# A helical minibinder against a Pseudobutyrivibrio WXG100 protein

The surface covered by the binder ran along two long target helices, a strip of leucines, isoleucines and aromatic rings bordered by polar and charged side chains. The target was a Pseudobutyrivibrio member of the WXG100 family (proteins of 100 residues with WXG), and the 86-residue minibinder laid two helices of its own along it. Every structure and binding outcome described here was computationally predicted, not measured.

Target sequence: MGAIKGTVADIARSGQQLVTFSEDLSAELASIKSTVDEIGEMTFGSASDKLLDVYYSLNEDLQKYVVELNTLGTNVQTSASNLETIDSEASANLSYEG

Starting binder: NIIVDILENMRSITKRKLKEAKEVKAEGEKKLEEAKKKGGEEGKKREKALRKFLKPVDKLISQFEDLIDPIEDEIEAVELVIKLHQ

A model of the two together, with the target as the first chain:
């Protein structure tokens, strides 16, 4: 009983951590974006292009990742009274009475 | 299990994004050293911009590193619940 109850509480806490992380990530992406125009104005050498290339690759998928992480965390937090939508969403629905 | 599969995929993406963020840091640091060698007004302008860019990149790396263990803990917790549930 206590072990099972503790595990459910741990799952709910992990969902909250995912939401918090997604919010912190969004803030850091905004900070990086605010500086990237200044970086893009620098020399047109190939080294300049490579930094922008790796940044754009990181940033494109990361904005989608932030949304997915928030959705997962939110669903885990808010679905405690609701166990069941479907098995594919059960990790988001493991929070009880949230 | 589909829930575990989703969490394992998120862990994989997180590790890939960490690697990509470290590549951004490495390239940014390389350009910072080039700006220092260049010197002058343009070199100092580039140094300032690159330091402003790299600061949140360092934070992003730390955040990805901190996320891996919570995701792994969630996988273990879900697997335990599945094992205890018939």
């Amino acid at each position: 009983m206590g072990a099972i109850k503790g595990t459910v509480a741990d799952i709910a806490r992990s969902g909250q951590q995912l939401v918090t992380f997604s919010e912190d990530l969004s803030a850091e992406l905004a900070s990086i974006k605010s500086t990237v125009d200044e970086i893009g104005e620098m020399t047109f050498g190939s080294a300049s292009d490579k930094l922008l290339d790796v940044y754009y690759s990181l940033n494109e998928d990361l904005q989608k990742y932030v949304v997915e992480l928030n959705t997962l965390g939110t669903n885990v937090q808010t679905s405690a009274s609701n166990l069941e939508t479907i098995d594919s969403e059960a990790s988001a629905n493991l929070s009880y009475e949230g | 299990n589909i829930i575990v599969d989703i969490l394992e995929n998120m862990r994989s993406i997180t590790k890939r994004k960490l690697k990509e963020a470290k590549e951004v840091k490495a390239e940014g640091e390389k350009k910072l050293e080039e700006a220092k060698k260049k010197g002058g007004e343009e070199g100092k302008k580039r140094e300032k911009a690159l330091r402003k860019f790299l600061k949140p990149v360092d934070k992003l790396i730390s955040q990805f590193e901190d996320l891996i263990d919570p995701i792994e803990d969630e996988i273990e917790a879900v697997e335990l619940v599945i094992k205890l549930h018939q």

Each variant was made from the baseline, the best design up to that point, and compared with it. All mutations were in the binder.

## Along the target's two helices

E20Y, in the binder's first helix, weakened predicted binding. The glutamate had rested against target L58, whereas the tyrosine only grazed it, and binder K17 lost its hydrogen bond to the L58 backbone. A rigid ring may have fitted this spot less well than a slimmer, more flexible side chain.

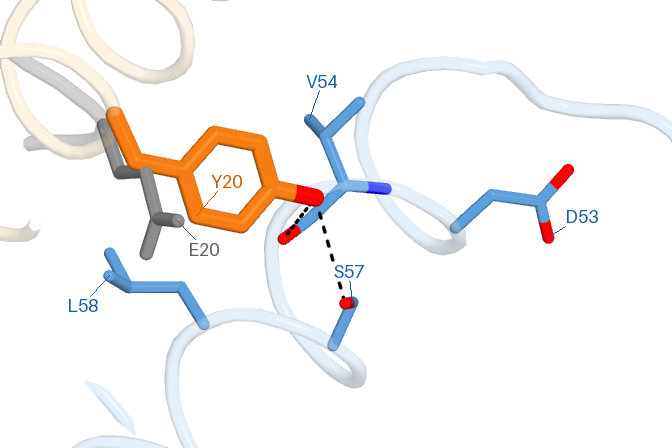
E20Y beside target D53, V54, S57 and L58, with the old side chain in gray, the new one in orange and target residues in blue. Dashes in these pictures mark polar contacts in a single prediction; the text counts only contacts that most of the models share.

I6E in the first helix and R46A in the second together gave a better predicted binder, which became the baseline. The new glutamate brushed target L72 and N75, where isoleucine had made no steady contact. The alanine stayed near target M42 but lost the arginine's light touch on T43. Elsewhere, binder F64 and V78 gained contacts with target Y65 and I11, respectively. Neither mutation could be credited alone.

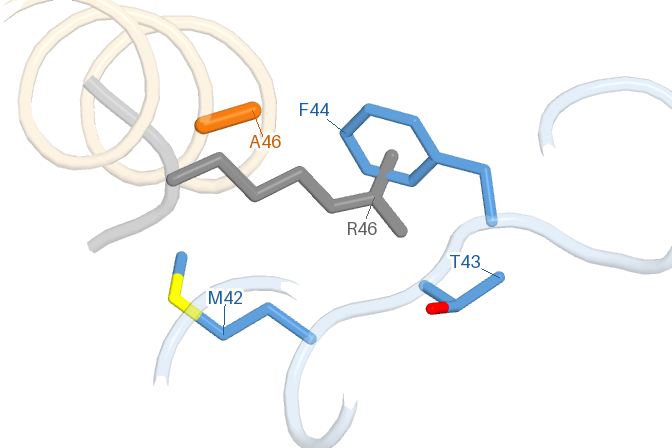
R46A next to target M42, T43 and F44.

P70L, in the second helix, was predicted to bind more tightly and was carried forward. Proline had made no consistent contact, but leucine settled against target Q17, L18 and F21, and both ends of the binder gained contacts too. The benefit plausibly came from covering this largely nonpolar patch, from restoring a helical hydrogen bond that proline cannot donate, or from both.

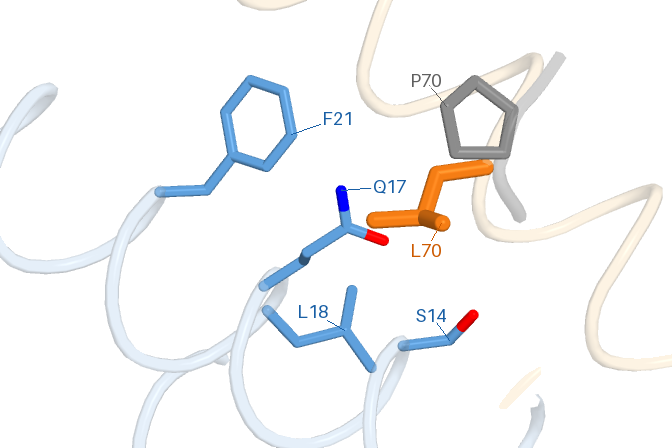
P70L with target S14, Q17, L18 and F21.

Two turns farther along, A77L left predicted binding about the same and was not kept. Alanine had contacted target I11, and leucine reached T7 and D10 as well. These added neighbors were polar and perhaps offered a hydrophobic side chain little reward.

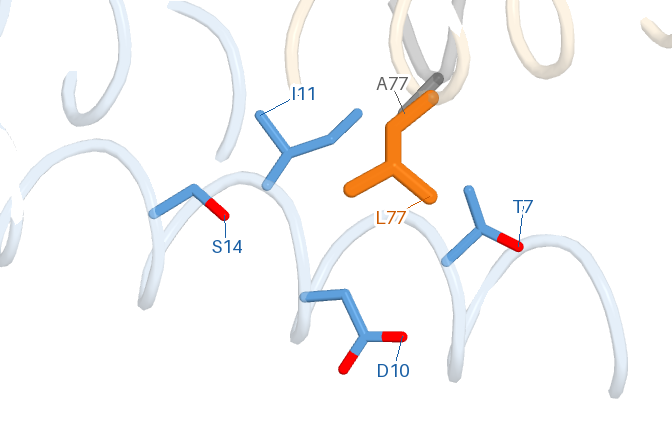
A77L facing target T7, D10, I11 and S14.

## The central strip and its borders

The predicted effect of K52L, in the second helix, was strongly negative. Lysine had lain against target T35 and formed a salt bridge with E38, while leucine made only glancing contact with T35 and I39. On the first helix, K17 traded its hydrogen bonds to the target backbone for a salt bridge with target D61, and binder A21 lost target L58. The damage could therefore have reflected a wider shift, beyond the missing charge pair.

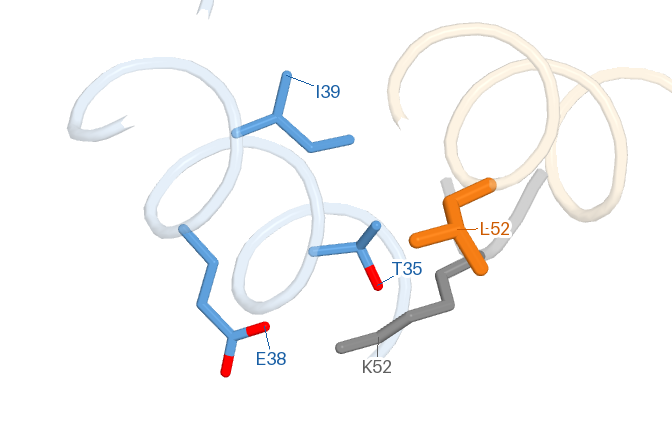
K52L near target T35, E38 and I39.

K45V and V57K, both in the second helix, made a much poorer predicted binder. Valine at 45 loosened the contact with target M42, and position 57 exchanged target I32 for Y55. Placing a charge in the hydrophobic middle of the interface, where it would have to shed water, seemed the likelier cause, although the mutations were not separated.

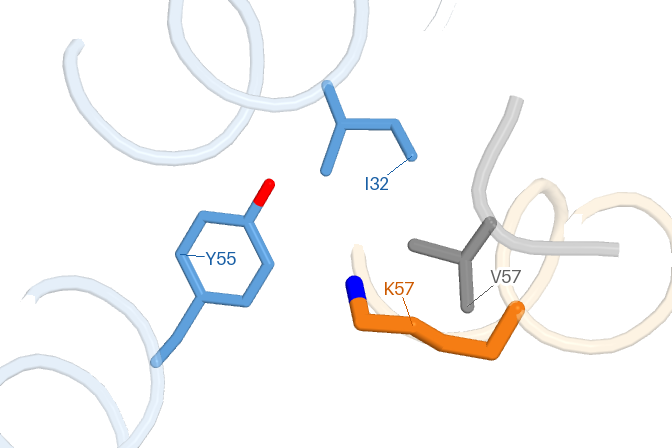
V57K with target I32 and Y55.

Combining L70Y with A77S made no appreciable difference to predicted binding, so the baseline stood. Tyrosine preserved the contacts with target Q17, L18 and F21 and added S14, while serine only skimmed target T7 and I11. The patch around F21 apparently had room for a ring, though a gain at one position could have masked a loss at the other.

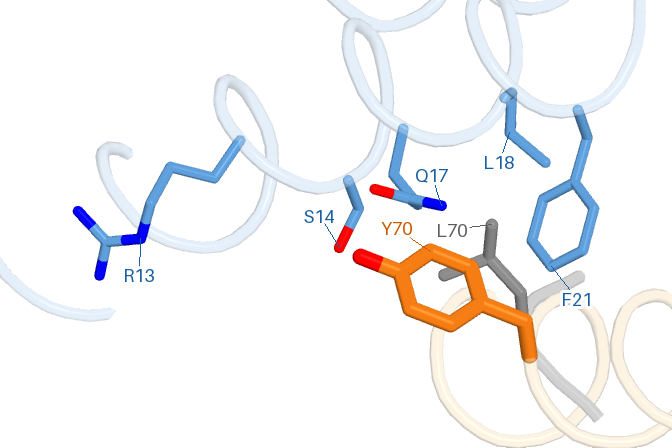
L70Y among target R13, S14, Q17, L18 and F21.

E20L with K52S was computed to be roughly neutral and was set aside. Leucine at 20 held the contact with target L58 that tyrosine had loosened, and added S57. Serine at 52 gave up the salt bridge to target E38 and scarcely reached T35. Unless E20L compensated, that bridge was dispensable, which suggested that the K52L penalty had more to do with leucine itself.

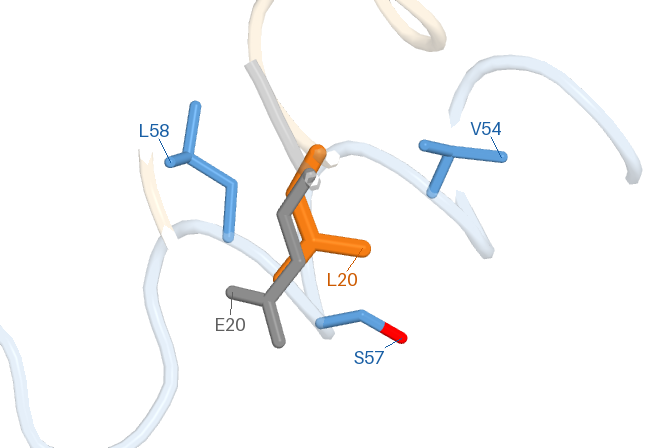
E20L alongside target V54, S57 and L58.

## The two ends of the interface

E74R, late in the second helix, was predicted to bind more weakly. Arginine retained a hydrogen bond to target S14 but lost the glutamate's contacts with I11 and V76, which lay on different target helices. Its bulky guanidinium group may have been hard to seat between them.

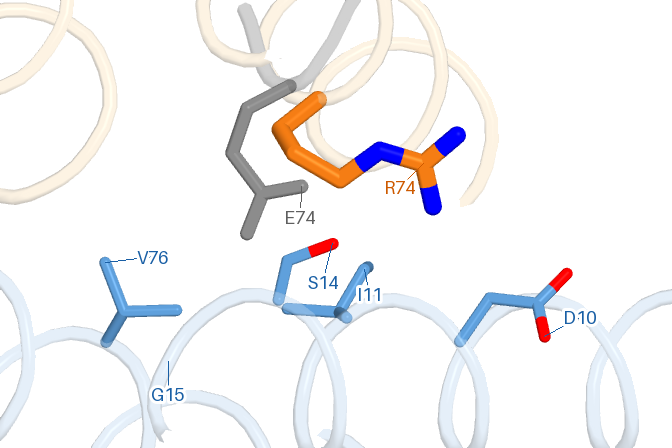
E74R with target D10, I11, S14, G15 and V76.

Toward the binder's hairpin turn, K31L and A46F left predicted binding essentially unchanged and were not retained. Position 31 lost a salt bridge to target D49 but kept L51 and added A47 and S48. Phenylalanine nestled against target I39 and the loop residues M42 and F44. Binder L50 meanwhile lost I39, so the ring may have partly replaced existing packing.

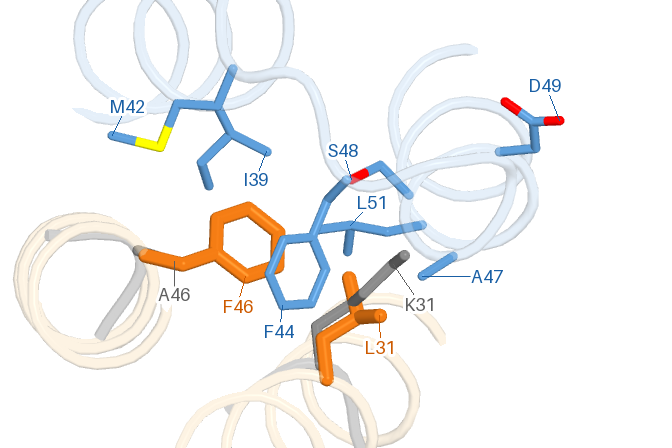
K31L and A46F amid target I39, M42, F44, A47, S48, D49 and L51.

At the binder's C-terminal end, H85N had little predicted effect, and histidine stayed. It had contacted target I4, I86 and D87, with a hydrogen bond to D87, whereas asparagine merely brushed I4 and I86. Interactions at a helix end, where fraying is common, may have contributed little.

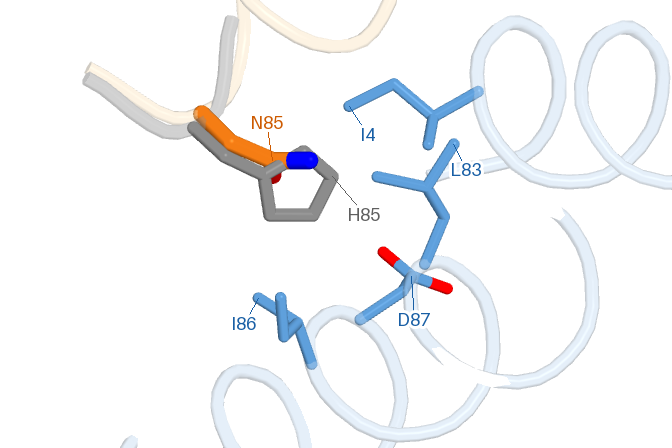
H85N near target I4, L83, I86 and D87.

The variant carrying K31E and A46K was neither a better nor a poorer predicted binder, and it was dropped. Both new side chains hydrogen-bonded to target S48, and the lysine also leaned on target F44. The salt bridge to target D49 disappeared, as did the contact between binder V24 and target Y55. One set of interactions seemed to have replaced another of similar worth.

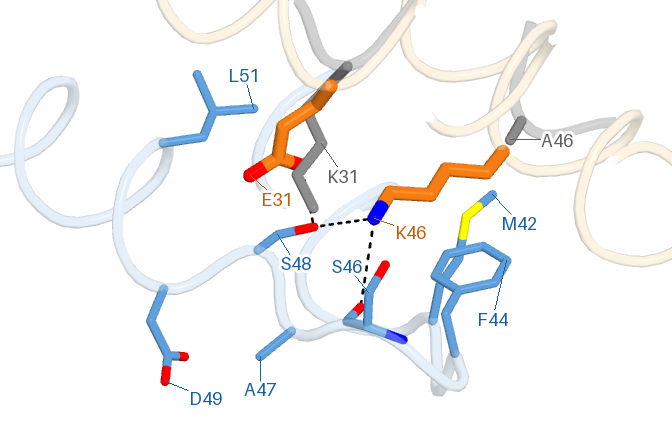
K31E and A46K around target M42, F44, S48, D49 and L51.

## The target's N-terminal helix and the loop beyond it

L67I, in the second helix, strengthened predicted binding and entered the baseline. Leucine had touched target F21 and L69. Isoleucine kept both and added L25, which binder L60 now contacted too. The two side chains have the same size and similar hydrophobicity, so shape was the probable explanation, with branching nearer the backbone better suiting this nonpolar seam between the target helices.

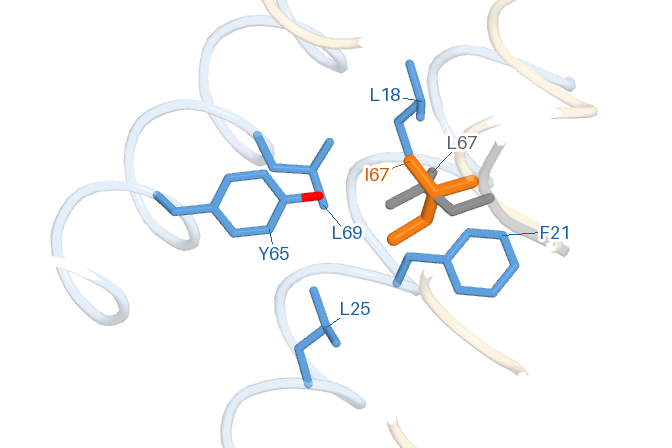
L67I against target L18, F21, L25, Y65 and L69.

With E74K, predicted binding stayed about level, and glutamate was retained. In this baseline it had contacted target S14 and V76 and hydrogen-bonded to the G15 backbone. Lysine instead lay along I11 and S14 and formed a salt bridge with target D10. Positive charge alone was thus an unlikely explanation for the arginine result.

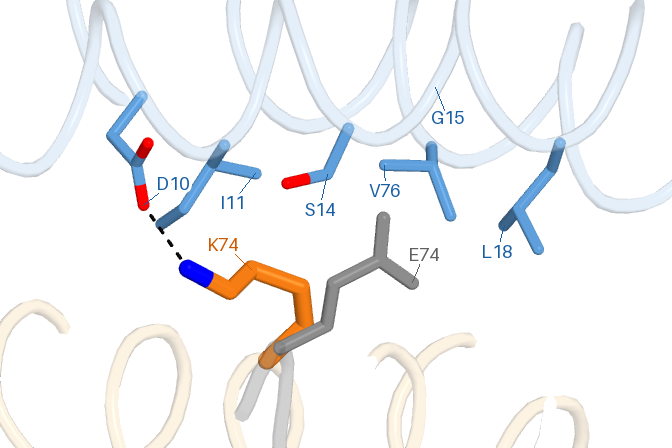
E74K beside target D10, I11, S14, G15, L18 and V76.

K31A together with P56L was computed to be favorable, and both were kept. Alanine sat against target A47, replacing the lysine's hydrogen bond to the F44 backbone, while binder E34 gained contact with target G45 and a hydrogen bond to the S46 backbone. Leucine at 56 touched target S31 and I32, just as proline had. A closer approach to the loop or a more regular second helix could each have helped. The gain came despite loss of the salt bridge between binder K52 and target E38.

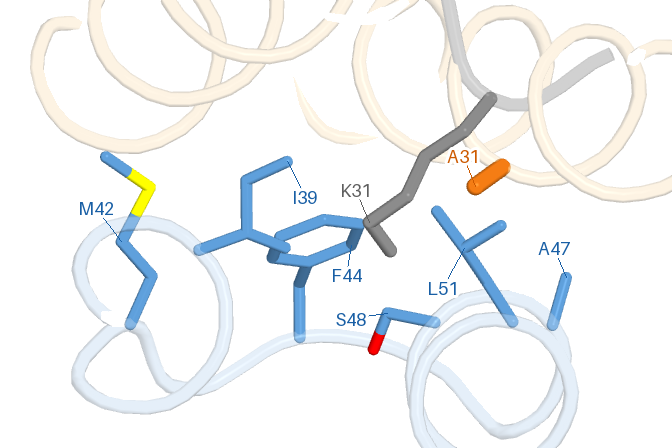
K31A with target I39, M42, F44, A47, S48 and L51.

## The rim of the interface

A77V produced no clear change in predicted binding and was not adopted. Valine contacted target I11 as alanine had, while nearby binder E74 exchanged its hydrogen bond to target G15 for one to S14. Taken with the leucine and serine variants, this suggested that position 77 was fairly indifferent to side-chain size.

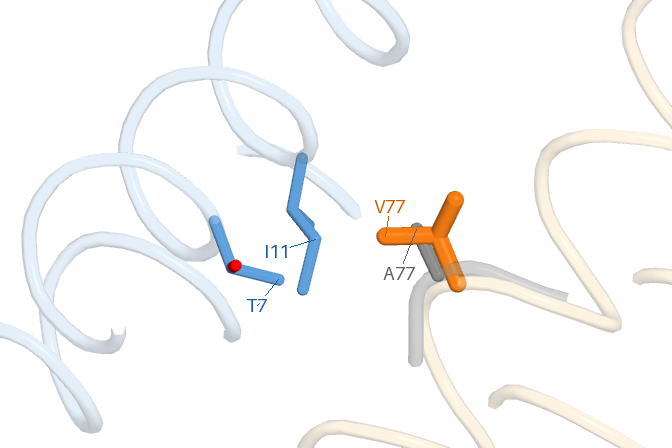
A77V opposite target T7 and I11.

The predicted effect of E6D plus A49S was negligible, leaving the baseline in place. The shorter aspartate lost the hydrogen bond to target N75 and only grazed L72. Serine, in the second helix, kept target I39 but lost M42. The hydrogen bond was probably worth little, as is common at an edge where water competes for the same groups.

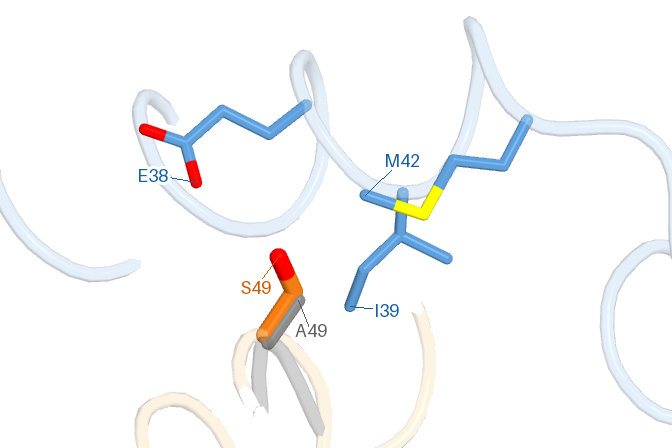
A49S next to target E38, I39 and M42.

K38L and L84Q, near the ends of the first and second helices, were predicted to bind about as tightly as the baseline and were not carried forward. Leucine made less contact with target F44 than lysine had, a reminder that lysine's long aliphatic stem can also lie against a ring. Glutamine maintained the contact with target I4, which apparently did not require a fully nonpolar partner.

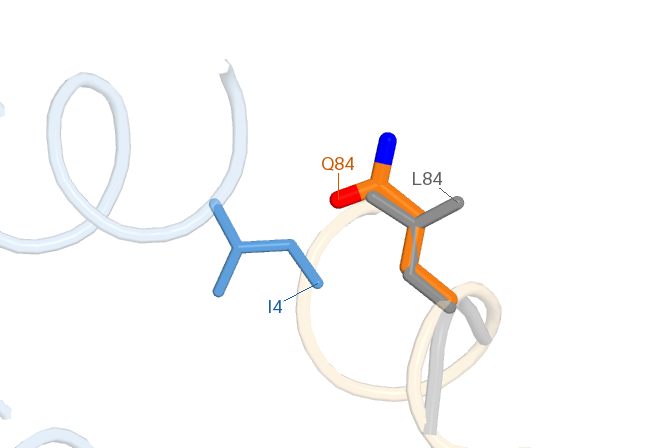
L84Q beside target I4.

## The interface as a whole

The best design carried I6E, K31A, R46A, P56L, L67I and P70L. It was a far better predicted binder than the start, and its interface was modelled with confidence.

Final binder: NIIVDELENMRSITKRKLKEAKEVKAEGEKALEEAKKKGGEEGKKAEKALRKFLKLVDKLISQFEDIIDLIEDEIEAVELVIKLHQ

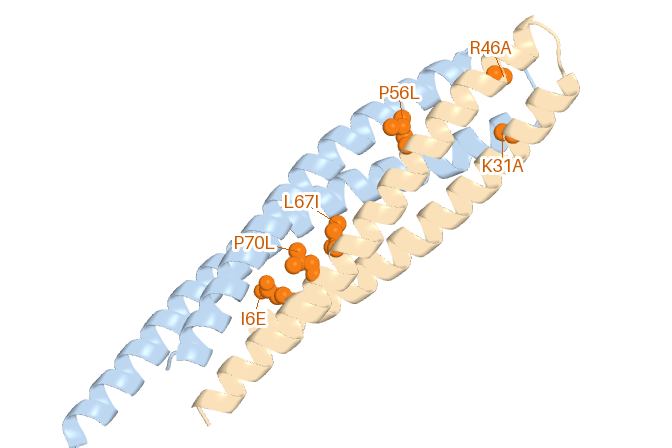
The final complex, with the target in pale blue, the binder in pale orange and the side chains that differ from the start as orange spheres.

The predictions favored continuous nonpolar coverage of the target's helices. Binder L7, M10, F53, L60 and F64 covered a strip that included target L25, I32, I39, Y65 and L72, though they were never mutated and their importance was inferred from contacts alone. The clearest evidence lay around target F21, where isoleucine at binder position 67 and leucine at 70 each improved predicted binding. Alanine at 31 with leucine at 56, and glutamate at 6 with alanine at 46, were favored as pairs. Both variants that removed a proline from the second helix were computed to be favorable.

The predictions argued against tyrosine at 20, leucine at 52, arginine at 74 and, with less certainty about the cause, lysine in place of the nonpolar valine at 57. They tolerated glutamate or leucine at 20, lysine or serine at 52, and glutamate or lysine at 74. Positions 77, 84 and 85 appeared permissive, and individual salt bridges and hydrogen bonds at the rim seemed to matter less than well-fitted hydrophobic side chains on regular helices.